Nanobody design against a bacterial DUF3224 domain protein

An arginine on a loop of the target, a bacterial DUF3224 domain-containing protein, lies amid several side chains of the starting nanobody. The site also spans neighbouring strands with largely nonpolar side chains. All structures and binding outcomes here come from computation, not experiment.

Target sequence: MSKTISGSFEVKLQPLESSAQDPLMGRMSIDKSFTGPLEGSSKGEMLTARTAVDSTAGYVAIEKFSGILEGKKGGFVLQHFGIMSGGNNRLILEVLPDSGTDELMGISGKMEIKRDRGHHYDFHYDLI

Starting nanobody: EVQLVESGGGLVQAGGSLRLSCVASGITIEYLSLAWYRQPPGNERDWVATIGYLYTDYADSVKGRFTVSRDNAKNTLYLQMNSLEPEDTATYYCWDYDNKIWGQGTLVTVSS

Predicted structure:
Amino acid sequence: MSKTISGSFEVKLQPLESSAQDPLMGRMSIDKSFTGPLEGSSKGEMLTARTAVDSTAGYVAIEKFSGILEGKKGGFVLQHFGIMSGGNNRLILEVLPDSGTDELMGISGKMEIKRDRGHHYDFHYDLI
Amino acid sequence: EVQLVESGGGLVQAGGSLRLSCVASGITIEYLSLAWYRQPPGNERDWVATIGYLYTDYADSVKGRFTVSRDNAKNTLYLQMNSLEPEDTATYYCWDYDNKIWGQGTLVTVSS
């Protein structure tokens, strides 16, 4: 049975040393704190790329959530693919299948991010 | 001693343009999530735009007219406001989501 929930998160990014040795490429740590029906934290990393065009950037990321989802304790992995170009943002943000633990074993889903008044998520998930 | 200081507000006629600045001190803004908010007279503070490390986003009422940007060398956040309307009259504030700090605000008045 699929469900949709919404809440807020805070995110901190910090630069990490990158082996690419290229000023247009970066590596960042991710630390998130989630509030709402998804409550907990995640840690992860992102790889970034910029171009000569200031409005163009891309990234991939992986982060591991740990906490509570609508009263069920556990964790799962989220994967990101993002392209920002010409004021358009295309983001794929999905649960890695088979990454669920404890009461979240069997979770699948996708997340959407909104930035109105901070950072917000819409999480569409299914639990077997 | 983290501070955000806005400037660049003033009186402008409808259809005009204005650029606001928010100078940060005590922090480096490059990787932070920062925003512009505005408070129209007698109203609550409304979100205008957000700039993160890789992305920008805008309230529907300002899309296509306002542009948020930052200059990392000057540690400064900007808001370029074009095609101003009387409804844009407000005190404009910058906000640091990471450190939970507001600036003091700069008044923008748009006359018809």

Numbering runs sequentially along each chain, not by an antibody scheme, making that arginine R115. Edited positions belong to the binder, and the residues they touch belong to the target. Each variant is compared with the parent sequence, the best design so far.

1. The edits are Y to V at position 31 (CDR1), which rests against P15 and M28, and T to D at position 50 (CDR2), which grazes R115. The variant ranks worse. V31 keeps the same partners, perhaps covering them less fully, while D50 forms no salt bridge with R115.

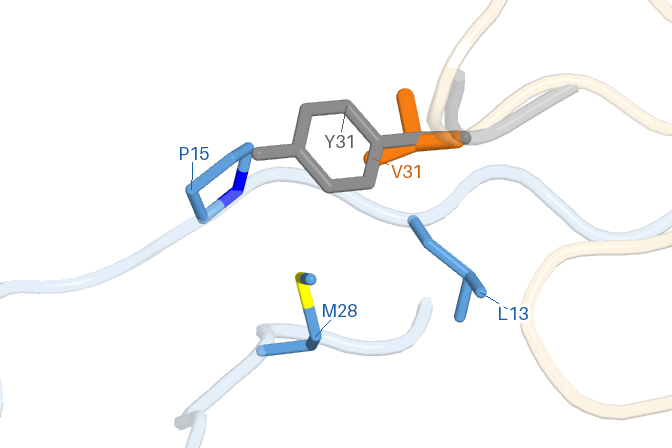
Y to V at position 31 beside target L13, P15 and M28, with the old side chain gray, the new one orange and target residues blue. These views use one predicted model apiece and draw its polar contacts as dashes; the text counts only contacts that most of the models share.

2. K to V at position 100 (CDR3) replaces a lysine that forms a salt bridge with E10. This is predicted to impair binding. Short, uncharged V100 makes no lasting contact, so the lost charge pair is the likely cost.

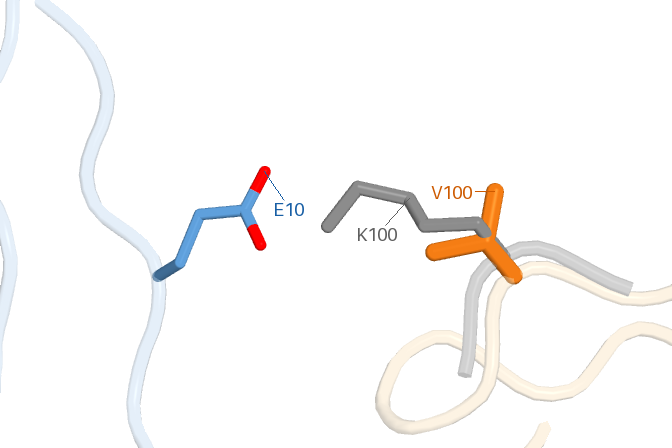
K to V at position 100, with target E10.

3. Y to G at position 53 (CDR2) accompanies Y to H at position 97 (CDR3). Y53 covers L13, M28 and T48 and makes a backbone hydrogen bond with R50, while Y97 lies against R117 and G118, bonding to the latter's backbone. The variant comes out far behind in the prediction, with no reliable placement. Glycine probably leaves the nonpolar patch bare, though histidine may contribute.

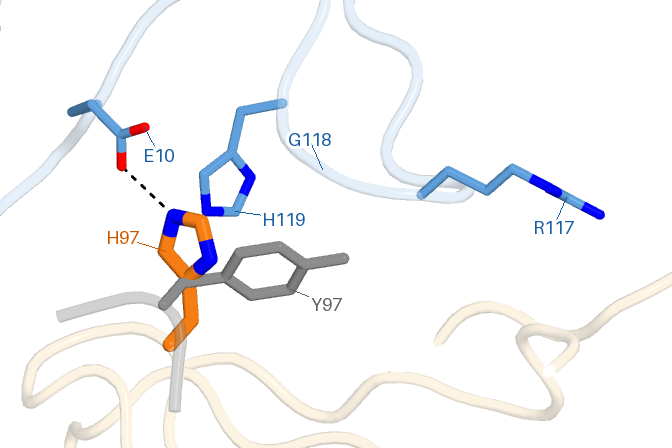
Y to H at position 97, near target E10, R117, G118 and H119.

4. This variant combines Y to K at position 55 (CDR2) and D to Q at position 98 (CDR3). Y55 leans on R115 and hydrogen-bonds to H119; D98 only brushes V11 and K12. It is a much poorer predicted binder, and its position on the target is uncertain. Repulsion between lysine and R115 is one possible cause.

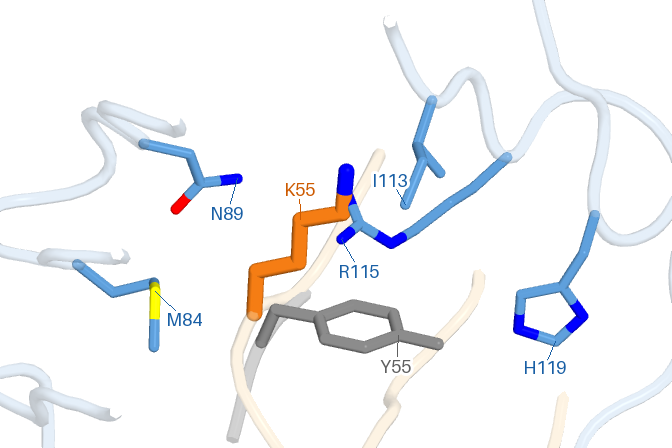
Y to K at position 55, overlaid on the earlier design's pose, near target M84, R115 and H119.

5. Y to W at position 31 and Y to S at position 53 alter the rings covering P15, M28, L13 and T48. The variant scores far below the parent sequence and yields no dependable complex. Serine may be too small and polar for this patch, or tryptophan too bulky.

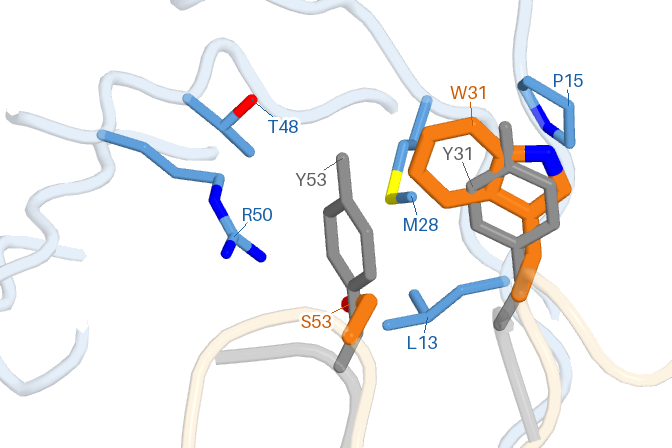
Y to W at position 31 and Y to S at position 53, with target L13, P15, M28 and T48.

6. Y to V at position 53 changes the ring over L13, M28 and T48, and Y to F at position 97 removes a hydroxyl beside R117 and G118. The pair ranks worse. V53 retains L13, M28 and the R50 backbone bond but loses T48. F97 lies against G118 and H119 without a hydrogen bond. Either loss could matter.

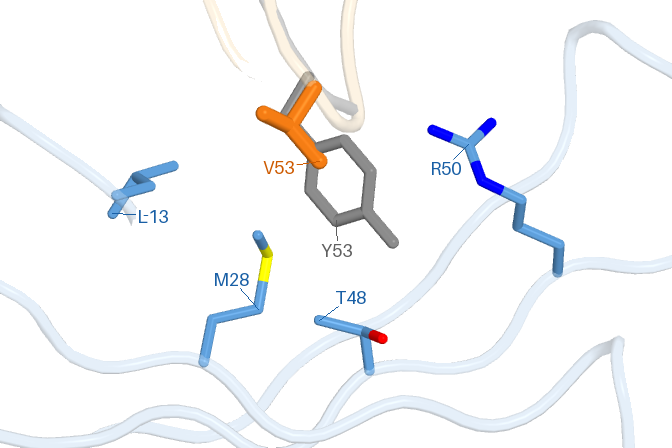
Y to V at position 53, with target L13, M28, T48 and R50.

7. Y to S at position 55 replaces the ring touching R115 and H119, alongside D to N at position 98, at the fringe of V11 and K12. The variant comes out ahead in the prediction and becomes the parent sequence. S55 hydrogen-bonds to R115, N98 bonds to the V11 backbone, and binder Y97 gains contact with H119. These short polar groups plausibly fit more closely, though their shares cannot be separated.

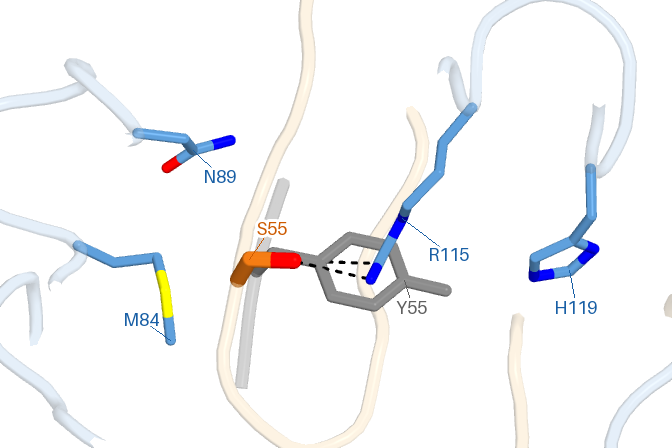
Y to S at position 55, near target M84, N89, R115 and H119.

8. The edits are Y to R at position 31, over P15 and M28, and S to N at position 55, which bonds to R115. They are predicted to impair binding severely, leaving the binding mode unresolved. A charge may suit the nonpolar patch poorly, and asparagine may not reproduce serine's geometry.

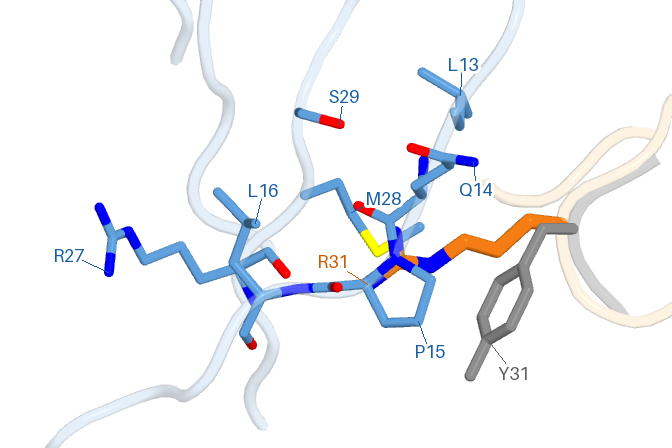
Y to R at position 31, overlaid on the earlier design's pose, near target L13, P15, R27 and M28.

9. Y to W at position 53, over L13, M28 and T48, joins L to Y at position 54, which nestles among M46, T48, A57, Y59 and M84. The variant ranks far worse. W53 spreads onto M46 and R50, but Y54 leaves M46, T48 and A57 and bonds to R115. Binder D57 loses its salt bridge with that arginine, suggesting that the added bulk disturbs CDR2.

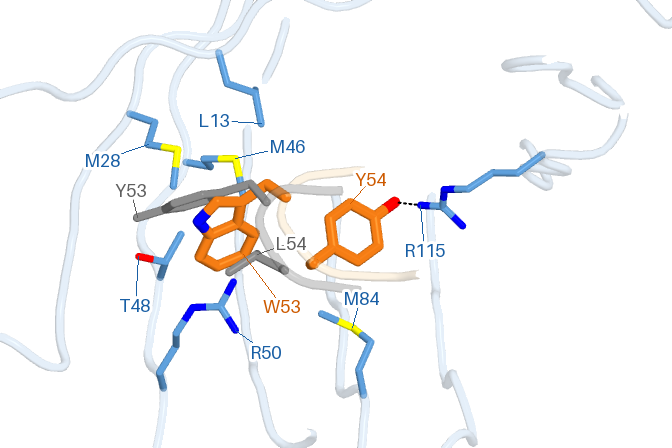
Y to W at position 53 and L to Y at position 54, with target M28, M46, T48 and R115.

10. L to M at position 54, in that same hollow, comes with T to V at position 56, which skims N89. This better predicted binder is the new parent sequence. M54 contacts T48, A57 and Y59, while V56 meets M84 and G87 and makes a backbone hydrogen bond with N89. Binder T50 and S55 also settle against R115. Exchanging threonine's hydroxyl for a methyl probably suits nonpolar M84.

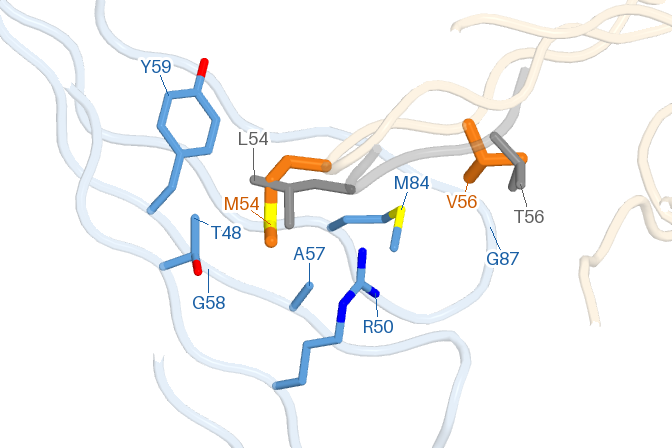
L to M at position 54 and T to V at position 56, with target T48, A57, Y59, M84 and G87.

11. Y to Q at position 53, whose ring also reaches M46 by now, is paired with S to V at position 55, bonded to R115. The variant scores far below the parent sequence, and no trustworthy arrangement emerges. It puts a polar group on nonpolar surface and removes a hydroxyl beside the arginine, both plausible penalties.

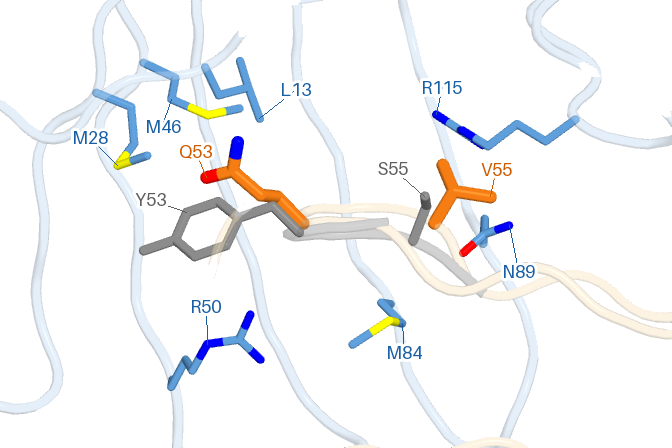
Y to Q at position 53 and S to V at position 55, overlaid on the earlier design's pose, with target L13, M28 and R115.

12. S to N at position 33 (CDR1) and S to G at position 55 replace serines that hydrogen-bond to H119 and R115, respectively. The result comes out far behind in the prediction. N33 touches H119 and bonds to the V11 backbone, but G55 hardly reaches R115. Although binder M54 gains contacts, V56 leaves M84 and G87, suggesting that glycine lets the loop shift.

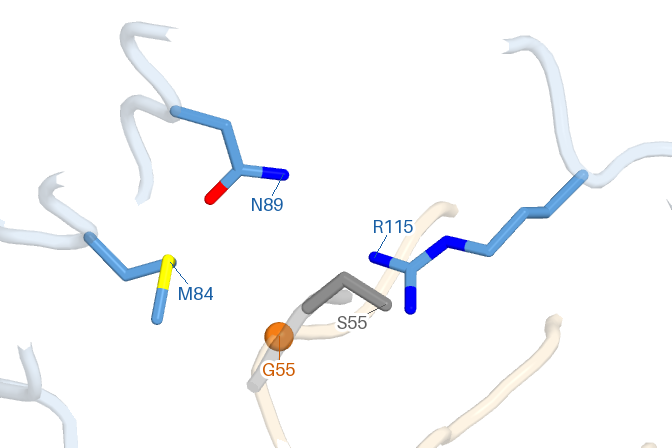
S to G at position 55, near target M84, N89 and R115.

13. The edits are M to I at position 54, against T48, A57 and Y59, and V to T at position 56, against M84, G87 and N89. Together they are predicted to impair binding. I54 keeps its partners and adds M84, whereas T56 retains only a faint contact with N89, and binder D57 loses its hydrogen bond there. The weakened hold around position 56 seems the likelier cause.

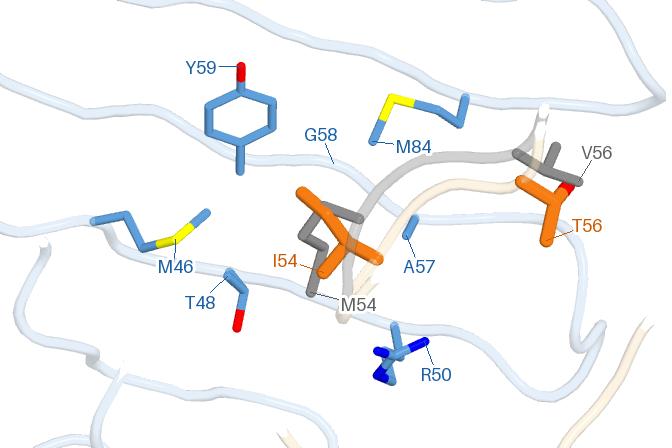
M to I at position 54 and V to T at position 56, with target T48, A57, Y59 and M84.

14. Y to D at position 97 replaces the ring lying along R117, G118 and H119. The variant ranks better and is carried forward. D97 hydrogen-bonds to H119 and binder R45 gains a backbone bond with R117, while binder S33 loses its H119 bond and W47 leaves R117. The smaller residue may let the target loop reseat, but with D97 close to like-charged E10, the contacts explain the gain only partly.

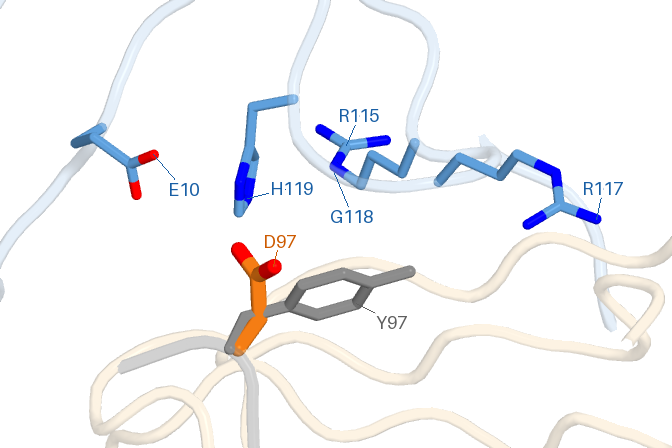
Y to D at position 97, near target E10, R117, G118 and H119.

15. S to G at position 55, bonded to R115, accompanies D to E at position 57, which forms a salt bridge with R115 and a hydrogen bond with N89. This is a far poorer predicted binder. E57 keeps the bridge and reaches K114 but gives up N89, while G55 only grazes M84 and R115. Binder Y53, M54 and V56 all lose nonpolar contacts, again suggesting a displaced CDR2.

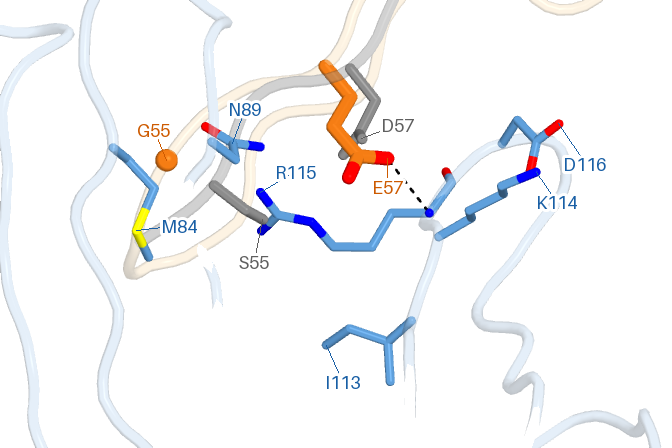
S to G at position 55 and D to E at position 57, with target N89, K114 and R115.

16. S to N at position 33, now only brushing H119, joins N to V at position 98, bonded to the V11 backbone. The variant ranks far worse. N33 gains a hydrogen bond to H119, but V98 has no stable partner. Losing the V11 bond is a plausible cause, though the contacts hardly explain so large a drop.

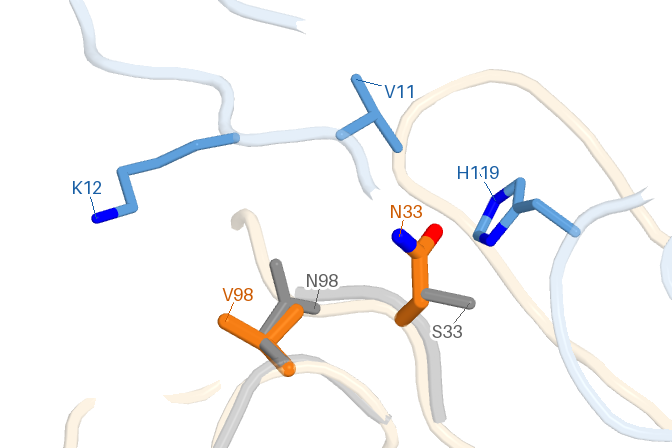
S to N at position 33 and N to V at position 98, with target V11, K12 and H119.

17. S to Y at position 55, against R115, and V to T at position 56, against M84 and G87, restore starting residues. The variant comes out far behind in the prediction. Y55 regains H119 but does not hydrogen-bond to R115, T56 lacks G87, and binder D57 loses N89. Serine and valine apparently seat this turn better.

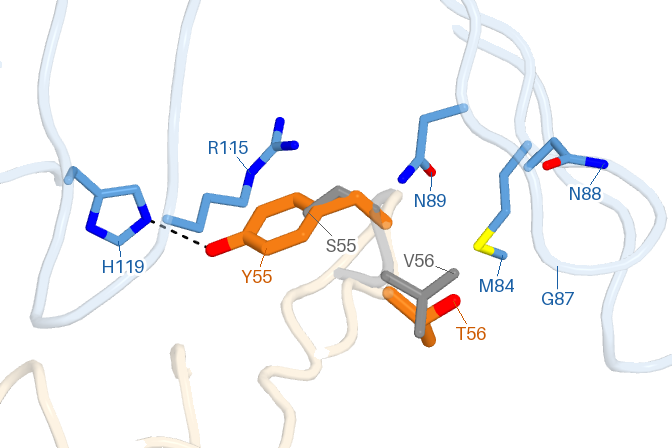
S to Y at position 55 and V to T at position 56, with target M84, G87, R115 and H119.

The best design is variant 14, carrying M54, S55, V56, D97 and N98. It is a far better predicted binder than the start, with a confidently modelled interface.

Final nanobody: EVQLVESGGGLVQAGGSLRLSCVASGITIEYLSLAWYRQPPGNERDWVATIGYMSVDYADSVKGRFTVSRDNAKNTLYLQMNSLEPEDTATYYCWDDNNKIWGQGTLVTVSS

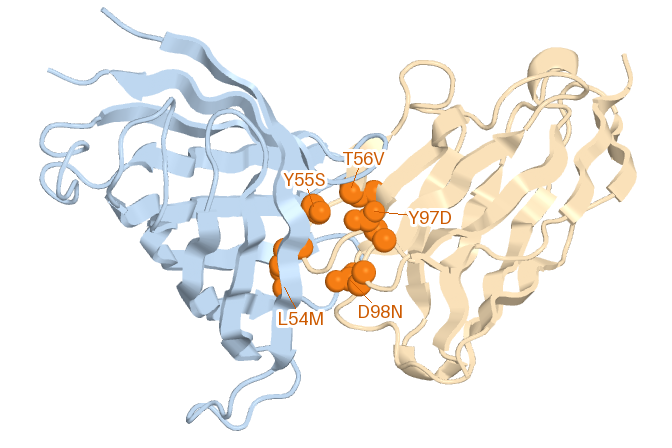
The final complex, with the target pale blue, the binder pale orange and side chains that differ from the start as orange spheres.

The predictions favor a binder that surrounds target R115 with compact polar groups, T50, S55 and the salt-bridging D57, backed by framework W47. On the nonpolar strands they favor Y31 over P15 and M28, Y53 over L13, M28, M46 and T48, flexible M54 against A57 and Y59, and V56 against M84. In CDR3 they favor D97 bonding to H119, N98 bonding to the V11 backbone and K100 pairing with E10.

They disfavor replacing Y53, adding bulk at position 54, putting glycine or larger residues at 55, returning to threonine at 56, and placing valine at 98 or 100. Only the preferences at 97 and 100 rest on isolated edits; the others are inferred from pairs.